The binder, a nanobody, covers a patch of small ribosomal subunit protein uS17 from Syntrophotalea carbinolica. This surface comprises an early strand and the loop after it, a central loop rich in asparagine, and the hydrophobic C-terminal tail.

Target: MSKIRGNRKTRVGVVISDKMDKTVVVKVDQMVKHPIYKKYIKRRVTFKAHDEENRCNVGDKVSVVETRPLSRDKRWRVREILEKNVIL

Starting nanobody: QVQLVESGGGLVQAGGSLRLSCAASGYTSSIAQMGWYRQAPGKERELVAGISLGRGTPYYADSVKGRFTISRDNAKNTVYLQMNSLKPEDTAVYYCAARLYFDPDGAYWGQGTQVTVSS

Predicted complex (target, then binder):
Amino acid sequence: MSKIRGNRKTRVGVVISDKMDKTVVVKVDQMVKHPIYKKYIKRRVTFKAHDEENRCNVGDKVSVVETRPLSRDKRWRVREILEKNVIL
Amino acid sequence: QVQLVESGGGLVQAGGSLRLSCAASGYTSSIAQMGWYRQAPGKERELVAGISLGRGTPYYADSVKGRFTISRDNAKNTVYLQMNSLKPEDTAVYYCAARLYFDPDGAYWGQGTQVTVSS
Repeated sequence: MSKIRGNRKTRVGVVISDKMDKTVVVKVDQMVKHPIYKKYIKRRVTFKAHDEENRCNVGDKVSVVETRPLSRDKRWRVREILEKNVIL
Repeated sequence: QVQLVESGGGLVQAGGSLRLSCAASGYTSSIAQMGWYRQAPGKERELVAGISLGRGTPYYADSVKGRFTISRDNAKNTVYLQMNSLKPEDTAVYYCAARLYFDPDGAYWGQGTQVTVSS
């Protein structure tokens, strides 16, 4: 019987680069509380996520999960493609 | 900005072949994907084929698999659509399209090139 791991952070974002082998850049919008105005604002972050099978293309909506560092800049992996955004 | 110019369309008999070209200019290093859509009169525009310029992975609509081949020449910033075994139902205006890295919400479109397949 496998144990369910503890809460690893997950995020939903959009692939904005698929240039690298087995790696995509994902854009995630975060809601953060502005320290002065005390209201939430949208803040954009980007990070690299592992895409073992090279399945993701720019424009795809994906679910990513936090993982052990796979490289200096890669601490996320693609869990699931939620929507394929085929511009073409 | 990115500009796309299609060429290679024309009139061909059923069973024949055509090769479409789409030359990109402007900020071409920012292009993540290029591809082809087509629109026949009275029909919605439909995807024909596309290619990721980062990975080179092609994608085809089911209706053209095995007959059409998309390829790229990165040195010329040009994408090609080789159309073999053409059928009258392939008659349409063919549009080149491009999507940029880091700006996935929009697409750039060419003006289109007519392909007419006679029986």

Residues are numbered sequentially along each chain, without an antibody numbering scheme. All structures and effects on binding here are computed, not measured.

## Design 1: F102Y and G106P

In CDR3, F102 lies against target I16 and S17 and pairs its backbone with I16, while G106 has no lasting contact. The calculation rates the substitutions about even with the start, and neither is kept. Tyrosine preserves the ring packing but loses the backbone bond, and proline only grazes target L88.

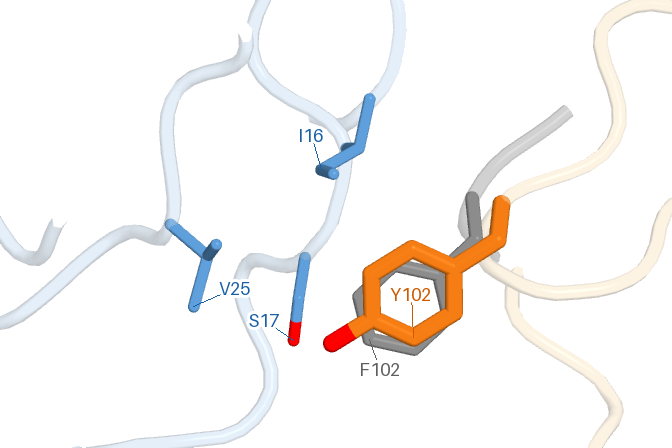
F102Y near target I16, S17 and V25, with the old side chain gray, the new one orange and target residues blue. The close-ups each come from a single predicted structure, whose polar contacts are dashed; a bond that most other predictions lack is treated as absent in the text.

## Design 2: R99I and F102G

CDR3's R99 hydrogen-bonds to target V58 and N85 and touches I87, while F102 rests on target I16 and S17. Replacing both is expected to make little difference, so the start stands. Isoleucine retains only the I87 contact, and glycine only the backbone bond to I16. New contacts elsewhere, including a salt bridge from binder D105 to target K27, may compensate.

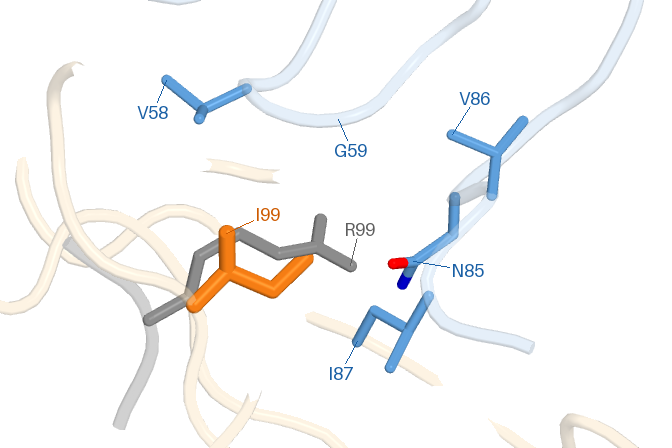
R99I beside target V58, N85 and I87.

## Design 3: S29W and Y101R

S29 in CDR1 brushes target K19, and Y101 in CDR3 lies across target S17, K19 and V58. The pair is disfavored by the calculation and dropped. No reliable pose emerges. Crowding by tryptophan or repulsion between arginine and K19 could be responsible.

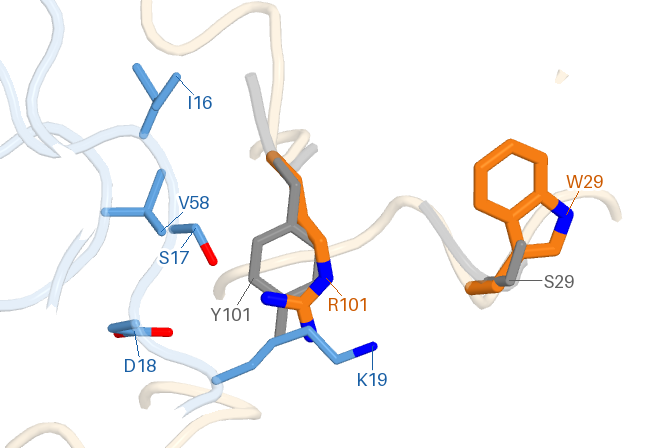
Y101R and S29W with target S17, K19 and V58.

## Design 4: Y101E

Here only Y101 changes, giving up its ring against target S17, K19 and V58. The substitution is expected to help, and this becomes the best design so far. Glutamate hydrogen-bonds to S17, and binder S29 and I31 gain backbone hydrogen bonds to K19. A smaller, acidic side chain probably suits the neighboring lysine and lets CDR1 approach it.

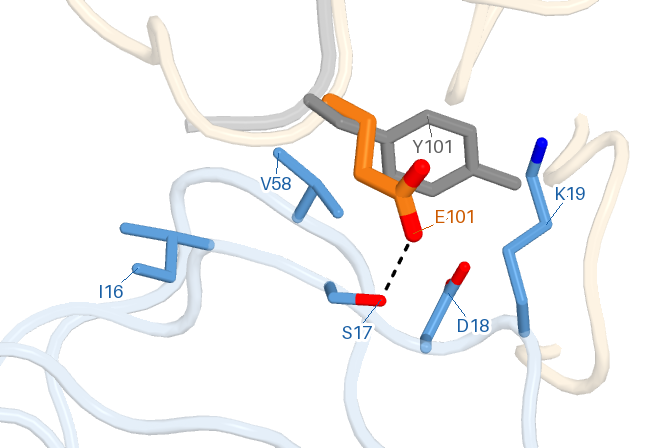
Y101E among target S17, D18, K19 and V58.

## Design 5: G56R

G56 in CDR2 skims target D18, N54, C56 and N57. Arginine here is expected to hurt, so glycine stays. The new side chain finds no stable partner, and CDR1 loses its bonds to target K19. The loop may depend on glycine's small size or flexibility.

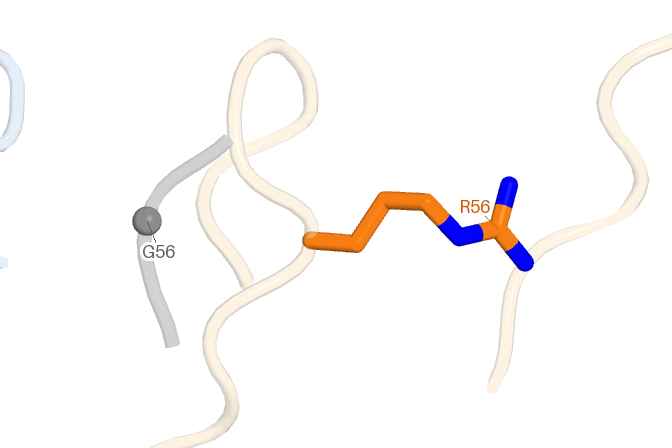
G56R, with the old binder laid onto the new pose and no target residue close enough to draw.

## Design 6: S52Y and E101Y

S52 in CDR2 hydrogen-bonds to target D18, and E101 to target S17. The calculation disfavors the two tyrosines, and they are set aside. The pose shifts: Y52 reaches target N57 and N85, Y101 meets target D18, K19 and V58, and binder I31 loses its bond to K19. Undoing the glutamate is a plausible cause, though it is not isolated here.

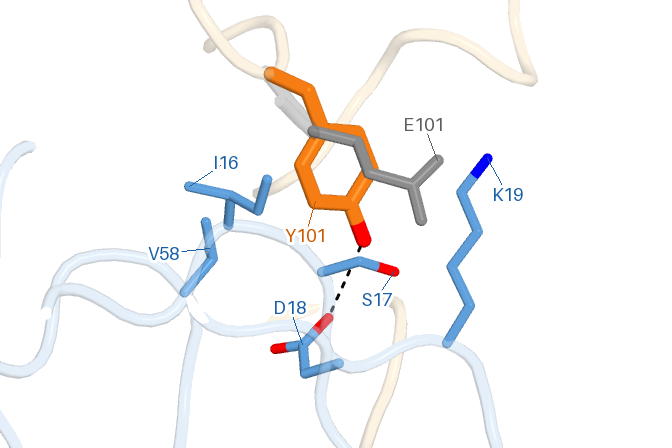
E101Y near target S17, D18, K19 and V58.

## Design 7: S52Y and P58I

S52, the partner of target D18, again becomes tyrosine, now alongside a substitution at CDR2's P58, which has no regular target contact. This combination is favored by the calculation, and both join E101 in the best design so far. Y52 settles against target N57 and V86, while I58 stays clear of the target. Added ring packing, a loop freed from proline, or both could explain the gain.

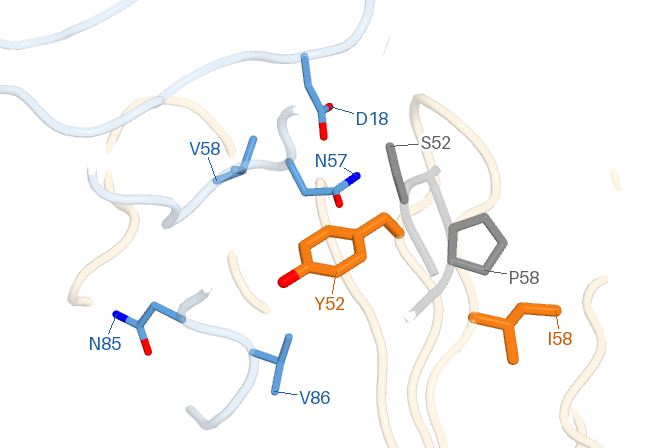
S52Y and P58I with target D18, N57 and V86.

## Design 8: R55K and F102P

Binder R55 in CDR2 hydrogen-bonds to the backbone of target D18, M20, T23 and C56, bonds to N54 and forms a salt bridge with D51. F102 contacts target I16, S17 and V25. These substitutions are expected to hurt badly and are discarded. The pose becomes uncertain. Lysine keeps the charge but cannot donate as many hydrogen bonds, and proline lacks the backbone NH that could pair with I16, so either may be at fault.

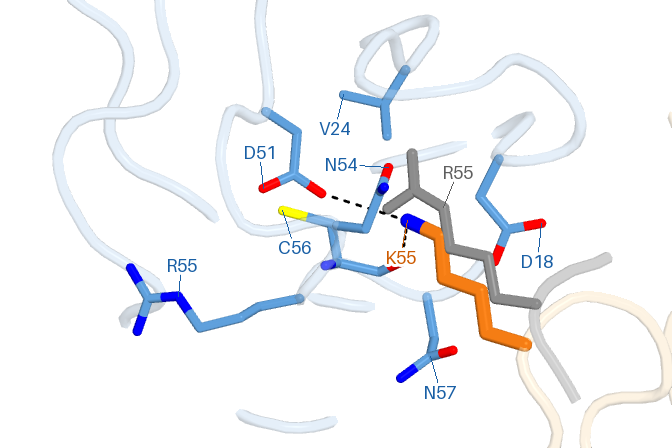
R55K facing target D18, D51, N54 and C56.

## Design 9: A98P and D105Y

Both CDR3 residues are peripheral, with A98 just reaching target L88 and D105 just reaching target K27. The calculation strongly disfavors the pair, and neither is retained. Proline makes no lasting contact, tyrosine grazes target V14 and N85, and binder S29 loses its bond to target K19. These small changes hardly explain the result, though proline might distort the base of CDR3.

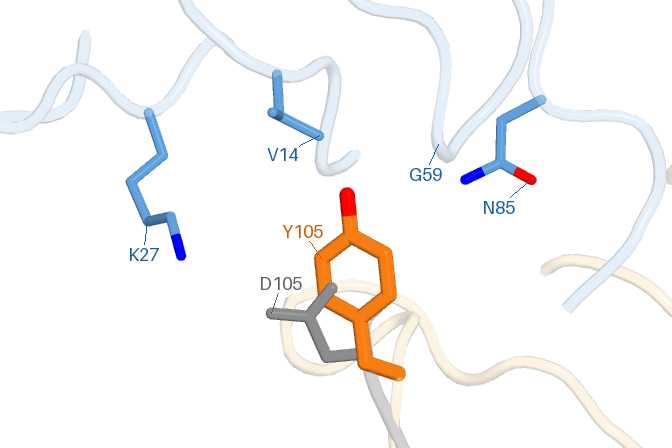
D105Y near target V14, K27 and N85.

## Design 10: R55Q and T57L

Binder R55 holds its network around target D18 and D51, and nearby T57 hydrogen-bonds to target N57. Replacing them is expected to hurt greatly, so both stay. No dependable pose is found. Glutamine is shorter than arginine and uncharged, and leucine has no hydroxyl, so both probably forfeit polar contacts.

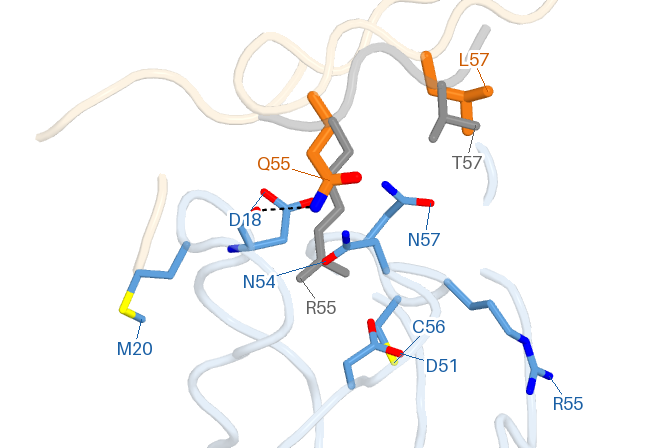
R55Q and T57L with target D18, D51, N54 and N57.

## Design 11: G50A

G50 in CDR2 has no consistent contact with the target. Adding a methyl group is favored by the calculation and carried forward. Alanine only brushes target V86, but binder T57 now packs against target N57, and binder Y59 hydrogen-bonds to target K84. The benefit may be indirect, through a steadier CDR2.

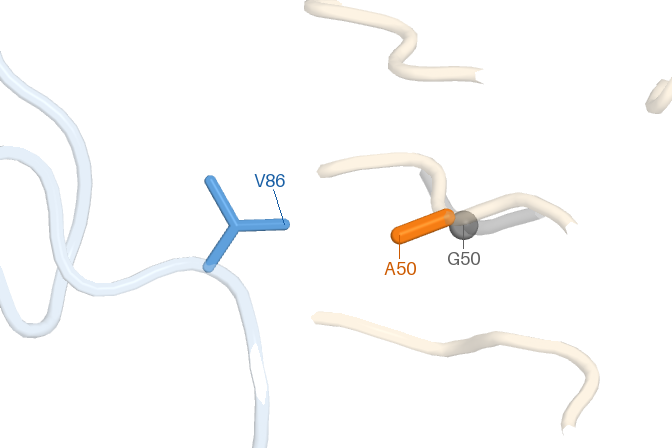
G50A beside target V86.

## Design 12: Y59V

CDR2's Y59 bonds to target K84 and leans on V86. Valine is expected to hurt and is not adopted. It still touches V86, but the K84 bond disappears, as does binder R99's packing on target V58. Tyrosine's reach and hydroxyl both seem useful here.

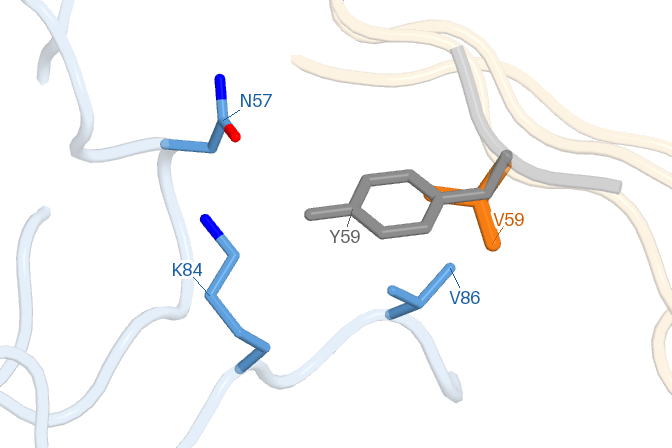
Y59V near target N57, K84 and V86.

## Design 13: Y52F and R55S

Y52 rests on target N57, while binder R55 bridges target D51 and the surrounding backbone. The pair is heavily disfavored by the calculation and dropped. Phenylalanine keeps the N57 packing, whereas serine trades the whole arginine network for a bond to N57, making it the likelier cause.

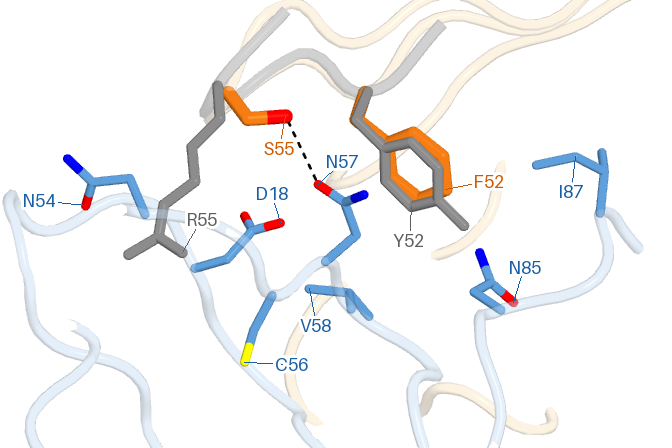
R55S and Y52F with target D18, N54, C56 and N57.

## Design 14: R55I

Binder R55, with its bonds to target backbone, D51 and N54, is now replaced alone. Isoleucine is expected to hurt severely, and arginine stays. Only packing against N54 survives, as a hydrophobic side chain offers nothing to the site's oxygen atoms.

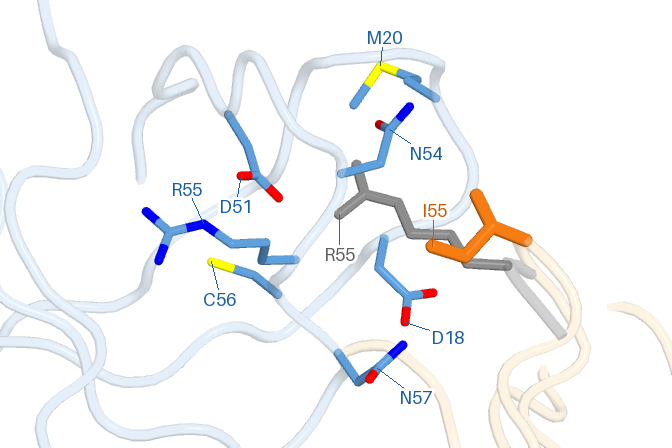
R55I among target D18, M20, D51 and N54.

## Design 15: R55H and F102I

Binder R55 reaches target D51, and F102 covers target I16 and S17. The calculation disfavors these substitutions by a wide margin, and both are discarded. The complex has no trustworthy pose. Histidine probably lacks the reach and steady charge that the site needs, though isoleucine may contribute too.

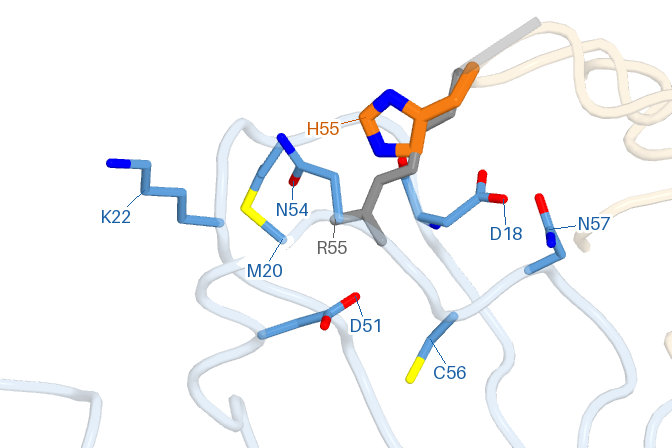
R55H near target D18, M20, D51 and N54.

## Design 16: R55T

Threonine alone replaces binder R55, the link between target D18, M20, T23, D51 and C56. It is expected to hurt greatly and is not kept. It touches D18 and bonds to target N57, but the network is gone. A short polar side chain apparently cannot span the site.

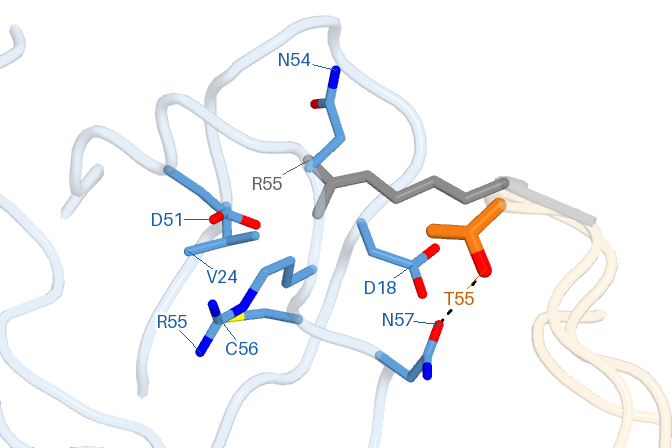
R55T with target D18, D51, N54 and N57.

## What the target wants

Design 11 is the best overall, carrying G50A, S52Y, P58I and Y101E. The calculation favors it strongly over the start and models its interface with confidence.

Final nanobody: QVQLVESGGGLVQAGGSLRLSCAASGYTSSIAQMGWYRQAPGKERELVAAIYLGRGTIYYADSVKGRFTISRDNAKNTVYLQMNSLKPEDTAVYYCAARLEFDPDGAYWGQGTQVTVSS

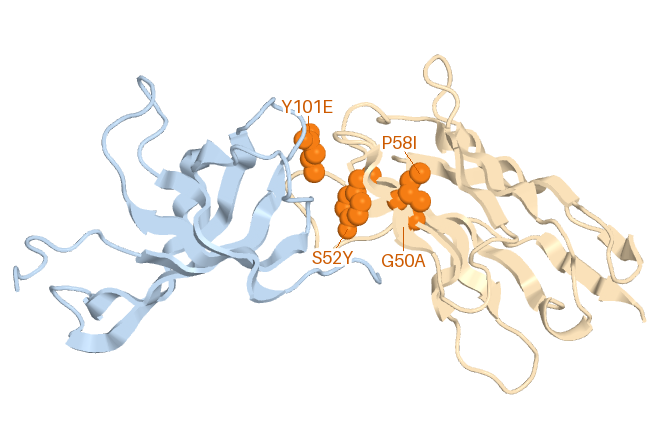
The final complex, with the target pale blue, the binder pale orange and side chains that differ from the start as orange spheres.

Above all, the predictions favor arginine at binder position 55, long enough to pair with target D51 while bonding to the backbone of D18, M20, T23 and C56. Every design lacking it fares far worse, including those with no other substitution.

Near target S17 and K19, they prefer glutamate to tyrosine at binder 101, despite the like charge of target D18 nearby. In CDR2 they favor alanine at 50, tyrosine at 59 for target K84 and V86, and tyrosine at 52 against target N57, this last as a pair with isoleucine at 58. Binder Y37, L47, R99 and A107 cover the target's hydrophobic tail, while F102 and P104 cover target I16. Positions 99 and 102 appear to allow some variation.

Besides replacing binder R55, the predictions argue against arginine at 56, valine at 59, and the combinations S29W with Y101R and A98P with D105Y.